Minibinder variants against an acetolactate synthase small subunit

A leucine on a strand of the target offers a binder both a backbone to pair with and a hydrophobic side chain to pack against. The target is the acetolactate synthase small subunit from unclassified Pelagibacteraceae, or possibly one domain of it, and the binder is a 68-residue minibinder.

Target sequence: MSSSSSVYPSPINAFKQSKRSVLSVIVDNEPGILARIVGLFSGRGYNIEALNVTVVDIENNLSRITIETLGEEKVIRQIIAQLEKLVPVHSATNLAHLKESYEAEICLVKIEFDNEDQDSKILNFADIYRTRTVQKRQHIVVYEISGTSERINKFLDDLNTISGIKVELVRSGPIGLGI

Starting design: YSRRIARQVDLDSIEDAIALFMKAFRAGNFFLVLRQNPPGFRVTIMASEEYEEELDRLIAEFEEEIAQ

The two are predicted to dock like this:
């Protein structure tokens, strides 16, 4: 029984080179469907960066599962084909393949800081990204930011340039709709 | 202007992660995210502040269940 060294650089090396996709999957809201979908990804070595579920039609028992994944276009196409073969799955769509789509994510960010210089830098970035102030205390601020995952990433990257602050965050993962 | 809260739970197995996810989803007051967090998984549960006690109880109950 061995965990061999990673001779496939794919998980680590492909991390930066993989294409990000956001998949929208409409399913019958059955207890086992989520386990089957997650198992499809995990068992085949595909990565799930985020997965969320919302009820979209309570009368017809439909939910939307939104999956952010990293992978080659060919691999993502195979995943969609496999999802479409699952009986409870009504549709599986890569949002990047639609003529128009809109993506949004929400993030809560708690920032602990020690001094006015840090506070000023934090406030400047919060203003640039048009965040919503959830709470402010003498040494703690909490922001809510919504937008594309890319916009949230840029905000977090900017915060990371501020020396001496402590950042704790929670992200929803993306949701999306075709237009 | 209700305040949002969140909890994150790291789990070693996909079976435990799905179990927590589905327990919270069935409760009906939560927004849920499942992520890979190698070597395991992370479940994030978000809610309005009014559900904080329910969320903490739900997680504590689940953690007791899997510890057996």
């Amino acid at each position: 029984m061995s965990s061999s060294s990673s001779v496939y650089p794919s998980p680590i090396n492909a991390f930066k080179q993989s294409k990000r996709s956001v998949l929208s999957v409409i399913v019958d809201n059955e207890p086992g469907i989520l386990a089957r979908i997650v198992g499809l990804f995990s068992g085949r070595g595909y990565n799930i960066e985020a997965l969320n579920v919302t009820v979209v039609d309570i009368e017809n028992n439909l939910s939307r599962i939104t999956i952010e994944t990293l992978g080659e276009e060919k691999v993502i196409r195979q995943i969609i084909a496999q999802l479409e073969k699952l009986v409870p799955v009504h549709s599986a769509t890569n949002l990047a393949h639609l003529k128009e789509s809109y993506e949004a994510e929400i993030c809560l960010v708690k920032i602990e800081f020690d001094n006015e210089d840090q506070d000023s830098k934090i406030l400047n970035f919060a203003d640039i990204y048009r965040t919503r102030t959830v709470q402010k205390r003498q040494h703690i601020v909490v922001y809510e930011i919504s937008g594309t995952s890319e916009r949230i990433n840029k905000f977090l990257d900017d915060l990371n340039t501020i020396s001496g602050i402590k950042v704790e965050l929670v992200r929803s993962g993306p949701i999306g709709l075709g237009i | 202007y209700s305040r949002r809260i969140a909890r994150q739970v790291d789990l070693d197995s996909i079976e435990d992660a799905i179990a927590l996810f589905m327990k919270a989803f069935r409760a009906g007051n939560f927004f849920l995210v499942l992520r890979q967090n190698p070597p395991g998984f992370r479940v994030t549960i978000m809610a309005s502040e009014e559900y904080e006690e329910e969320l903490d109880r739900l997680i504590a109950e689940f953690e007791e269940e899997i510890a057996q």

All structures and binding effects here are computed, not measured. That leucine, target Leu51, forms a backbone hydrogen bond with the binder's second strand, while the binder's first helix covers a neighbouring hydrophobic patch. Each round mutates the running best, initially the starting design, and is ranked against it.

Round 1. How does R4S alter the interaction between binder and target? Result: The predicted interaction is about the same. On the binder's first strand, Arg4 rests against target Ile106 and forms a salt bridge with Glu144, but also lies near the positive charge of target Arg132. Serine gives up these contacts and touches target Leu108. Losing an attraction and a repulsion together may roughly balance out. The starting design remains the running best.

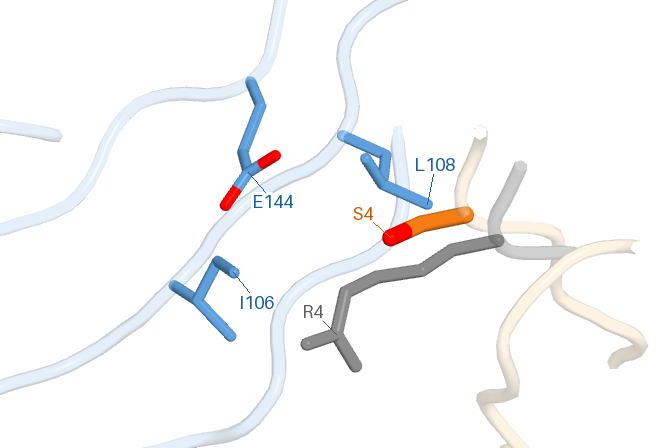
R4S beside target Ile106, Leu108 and Glu144, with the old side chain in gray, the new one in orange and target residues in blue. Dashes in these pictures mark polar contacts in a single prediction; the text goes by what most predictions agree on, which may be fewer bonds.

Round 2. Does F21K do anything to binding? Result: Yes, it weakens predicted binding. Phe21, on the binder's first helix, lies against target Leu34, Leu51 and Val53, whereas the lysine variant cannot be placed reliably on the target. A charged amine is probably a poor substitute for an aromatic ring among these nonpolar side chains. Phe21 stays.

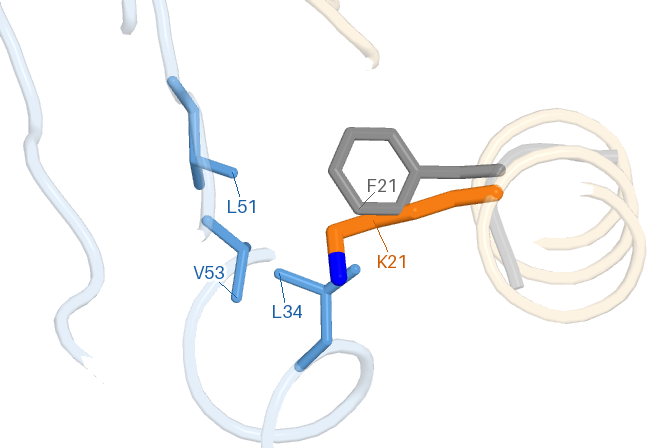
F21K, laid onto the earlier design's pose, with target Leu34, Leu51 and Val53.

Round 3. Is Q36F tolerated without loss of affinity? Result: No, predicted affinity falls. Gln36, on the binder's second strand, contacts Asn47 in a target loop. With phenylalanine, the arrangement of the complex is uncertain. A rigid ring that cannot hydrogen bond as an amide does may suit this polar neighbour less well. The mutation is dropped.

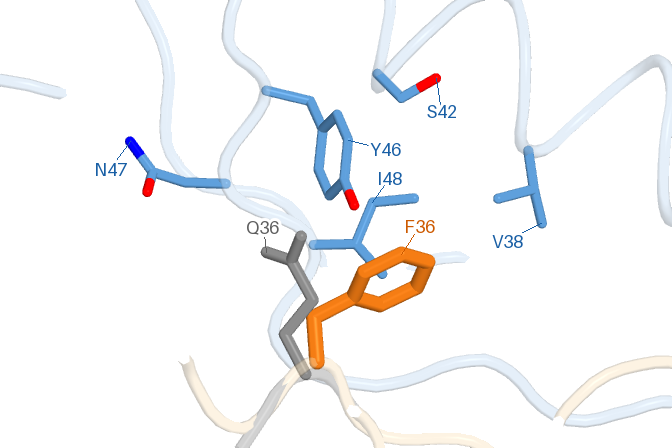
Q36F with target Val38, Ser42, Tyr46, Asn47 and Ile48.

Round 4. If the binder carried T44Y, would its binding get stronger? Result: No, it is predicted to weaken instead. Thr44, on the binder's third strand, only grazes target Val170 and Arg171, and the tyrosine variant has no dependable bound structure. The ring may be too large for the space, or the strand may miss threonine's beta branching. Thr44 is retained.

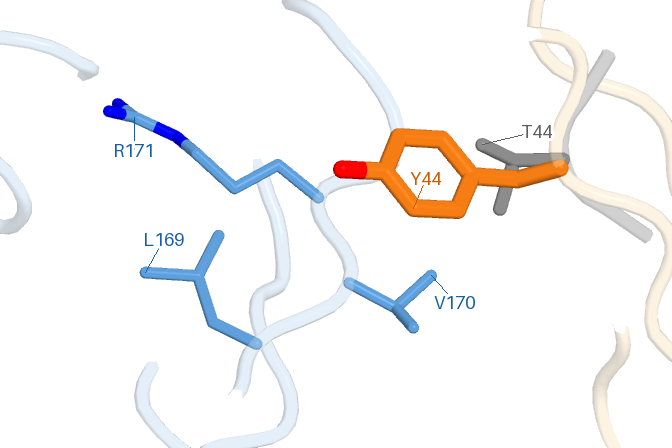
T44Y with target Leu169, Val170 and Arg171.

Round 5. Would L32Y leave the binder binding any differently from the running best? Result: Yes, more weakly, by prediction. Binder Leu32, on the second strand, makes only light contact with target Leu51, Asn52 and Val53. How the variant sits is unclear, but a bulky tyrosine could crowd the place where the binder's and target's strands meet. The running best is unchanged.

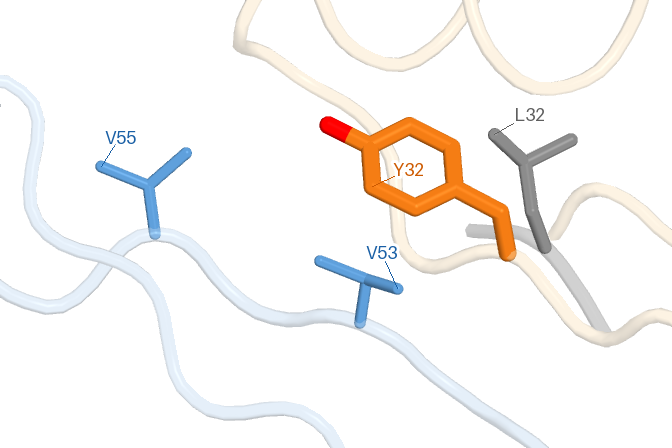
L32Y with target Val53 and Val55.

Round 6. How does A6V/I18A alter the interaction? Result: The modelled interaction is about as strong as before. On the binder's first strand, Val6 meets target Val170 just as alanine does. On its first helix, Ile18 contacts target Ala35, and the smaller Ala18 touches both Leu34 and Ala35 of the target. Elsewhere, binder Gln8 loses contact with target Val170, and binder Arg4 loses both its salt bridge to target Glu144 and its proximity to Arg132. The mutations may each be neutral or may offset one another, and neither is carried forward.

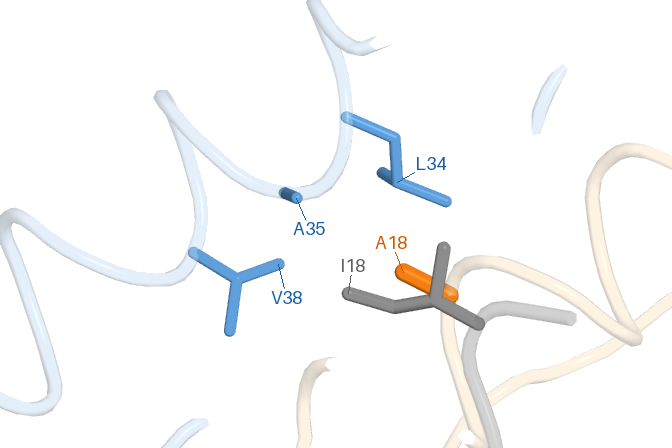
I18A with target Leu34, Ala35 and Val38.

Round 7. Does I14V do anything to binding? Result: Yes, it greatly strengthens predicted binding. Ile14, on the binder's first helix, packs against target Val38, which the shorter valine only brushes. Meanwhile, binder Arg35 gains a hydrogen bond to the backbone of target Arg171. Trimming the side chain may let the binder settle more comfortably, although the contacts do not fully explain so large a gain. This variant becomes the running best.

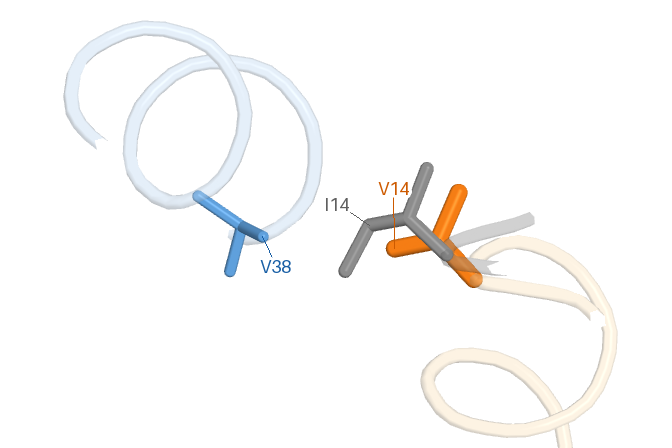
I14V with target Val38.

Round 8. Is F31R tolerated without loss of affinity? Result: No, predicted affinity drops sharply. Phe31, on the binder's second strand, lies across target Asn52, Thr54 and Ser172. Those neighbours are polar, yet arginine yields no well-defined complex. A flat ring may cover this surface better than a flexible, charged chain that is costly to remove from water. Phe31 stays.

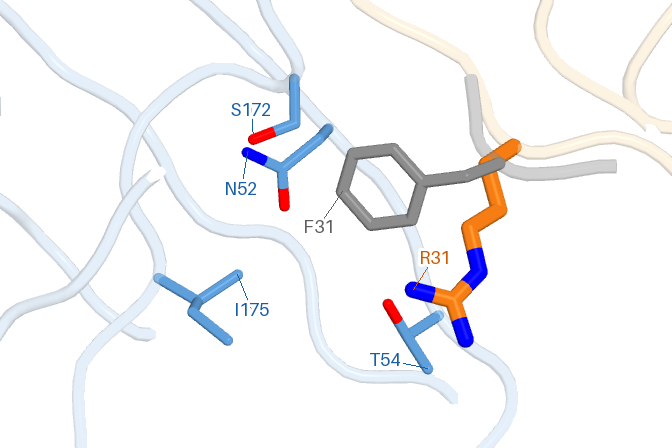
F31R with target Asn52, Thr54, Ser172 and Ile175.

Round 9. If the binder carried V14K, would its binding get stronger? Result: No, it is expected to become far weaker. Binder Val14 sits just within reach of Val38 on a target helix, and with lysine the binder's placement becomes unreliable. Taken with the preference for valine over isoleucine, this suggests a position suited to a compact nonpolar group, whereas lysine adds both length and charge. Val14 is kept.

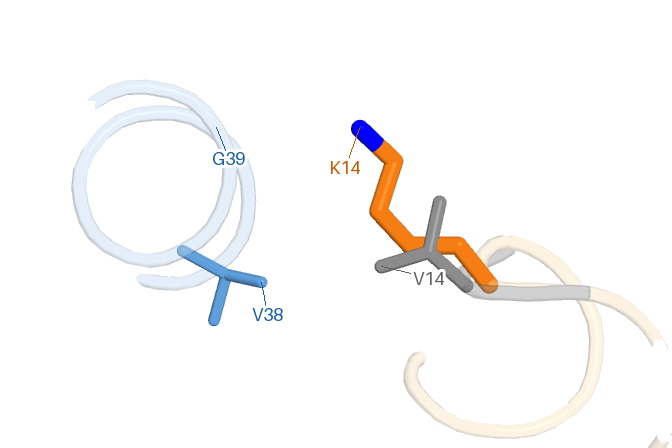
V14K with target Val38 and Gly39.

Round 10. Would Y1W/F21V leave the binder binding any differently from the running best? Result: Yes, it is predicted to bind far more weakly. Tyr1, in the loop at the binder's N terminus, only skims target Val134, while binder Phe21 covers target Leu34, Leu51 and Val53. The variant gives no trustworthy contacts to compare. Shrinking the ring to valine plausibly leaves the hydrophobic patch poorly covered, but the tryptophan may also contribute. Both mutations are discarded.

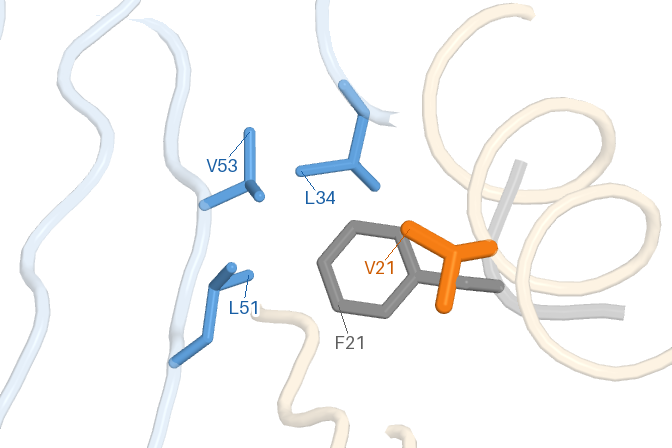
F21V with target Leu34, Leu51 and Val53.

Round 11. How does R4I alter the interaction? Result: The predicted interaction is enhanced. Replacing binder Arg4 removes both the salt bridge with target Glu144 and the like-charge pairing with target Arg132. Isoleucine makes only glancing contact with target Ile106, Leu108 and Glu144, and binder Met46 loses its contact with Leu108, so extra packing does not explain the gain. Serine also removes the charge, without benefit in the starting design, so isoleucine's nonpolar character or its preference for strands may be what helps. R4I joins I14V in the running best.

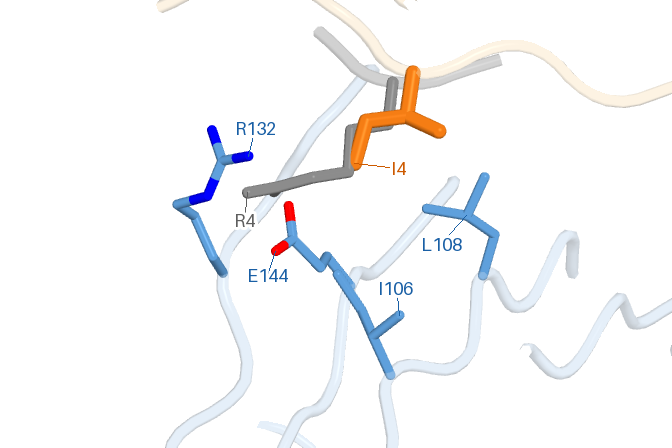
R4I with target Ile106, Leu108, Arg132 and Glu144.

Round 12. Does L32V/L34Y do anything to binding? Result: Yes, it strengthens computed binding. Both positions lie on the binder's second strand. Val32, like the leucine it replaces, lightly touches target Leu51, Asn52 and Val53. Binder Tyr34 keeps the backbone hydrogen bond and packing that binder Leu34 has with target Leu51, and also reaches target Val38 and Ile48. This wider hydrophobic coverage is a plausible source of the gain, though neither mutation is tested alone. Both enter the running best.

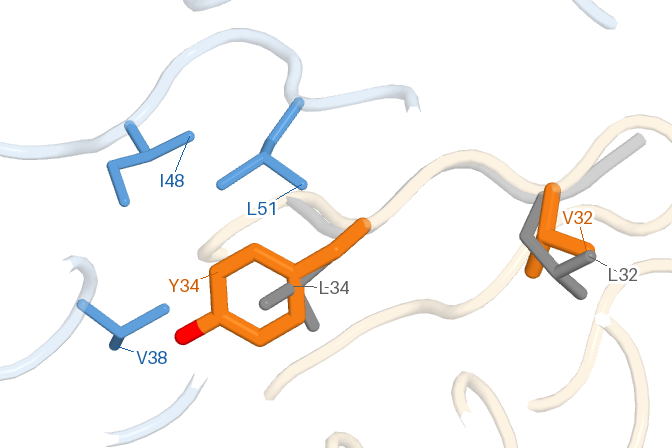
L32V/L34Y with target Val38, Ile48 and Leu51.

Round 13. Is R35P tolerated without loss of affinity? Result: No, the predicted loss is large. Arg35, on the binder's second strand, hydrogen bonds to the backbones of target Glu49 and Arg171 and rests against Ala50 and Arg171. No convincing complex emerges with proline. It cannot donate hydrogen bonds, and its ring probably distorts the strand right beside the pairing with target Leu51. Arg35 is retained.

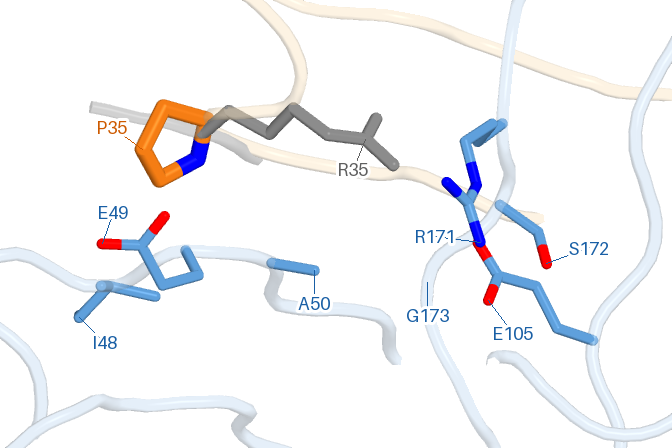
R35P with target Ile48, Glu49, Ala50, Glu105, Arg171, Ser172 and Gly173.

Round 14. If the binder carried F31N, would its binding get stronger? Result: No, modelled binding would weaken greatly. In the running best, binder Phe31 contacts target Asn52, Ser172 and Ile175, while the asparagine variant's position on the target is uncertain. Since a small neutral amide and a long charged arginine both fare badly, the likely common cause is loss of the broad hydrophobic ring. The mutation is dropped.

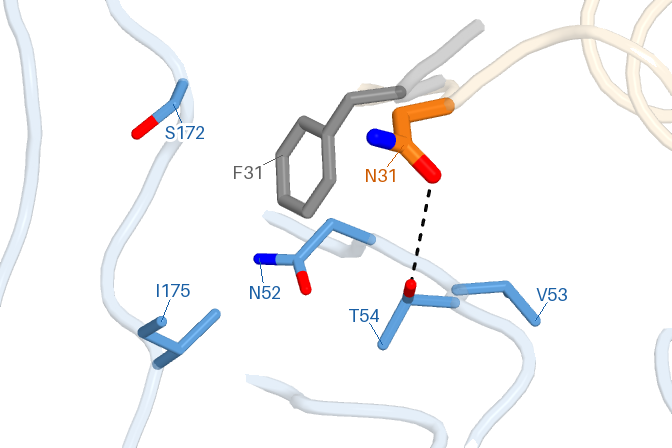
F31N with target Asn52, Val53, Thr54, Ser172 and Ile175.

Round 15. Would F21P/Y34M leave the binder binding any differently from the running best? Result: Yes, predicted binding is far weaker. Binder Phe21 contacts target Leu34, Leu51, Asn52 and Val53, and binder Tyr34 contacts target Val38, Ile48 and Leu51. With both rings gone, the complex cannot be modelled with confidence. Proline may disrupt the helix and methionine may cover less surface than tyrosine, but their effects cannot be separated. Neither is kept.

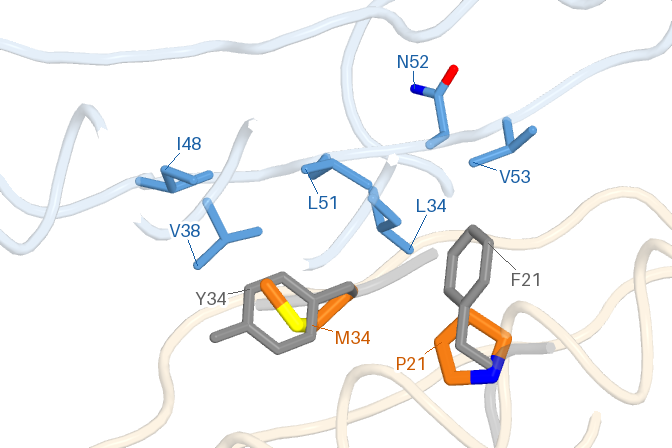
F21P/Y34M with target Leu34, Val38, Ile48, Leu51, Asn52 and Val53.

The best design overall comes from round 12 and carries R4I/I14V/L32V/L34Y. It ranks far above the starting design in predicted binding, and its interface is modelled with confidence.

Final design: YSRIIARQVDLDSVEDAIALFMKAFRAGNFFVVYRQNPPGFRVTIMASEEYEEELDRLIAEFEEEIAQ

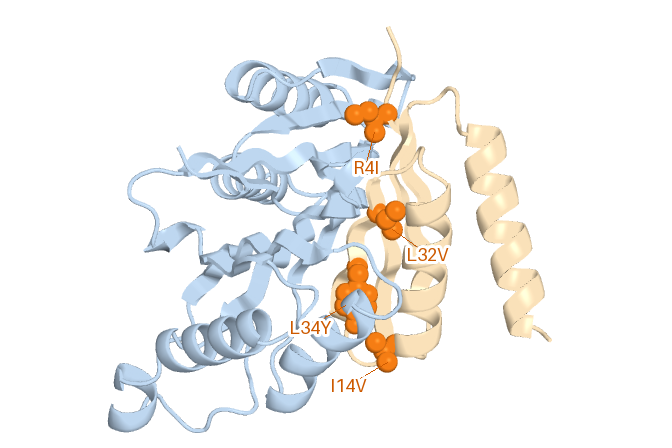
The final complex, with the target in pale blue, the binder in pale orange and the side chains of R4I/I14V/L32V/L34Y as orange spheres.

What does this target want from a binder? The predictions favor a strand that pairs with the target's backbone. Binder Tyr34 hydrogen bonds to target Leu51, Arg35 to target Glu49 and Arg171, and Gln36 to target Ile48. Along this binder strand, they favor an aromatic ring at 31, valine at 32 together with tyrosine at 34, and polar residues at 35 and 36.

They also favor a hydrophobic helix face, with binder Phe21 over target Leu34, Leu51 and Val53, flanked by binder Ile18, Met22 and Phe25. Bigger is not always better, since valine ranks far above isoleucine at binder position 14. Nor is a salt bridge always an asset, as isoleucine outranks arginine at binder position 4, where the target presents both charges.

The predictions argue against lysine at binder positions 14 and 21, polar replacements for Phe31, aromatic rings at 32, 36 and 44, and proline at 35. Every variant that gives up the ring of Phe21 or Phe31 is predicted to bind more weakly.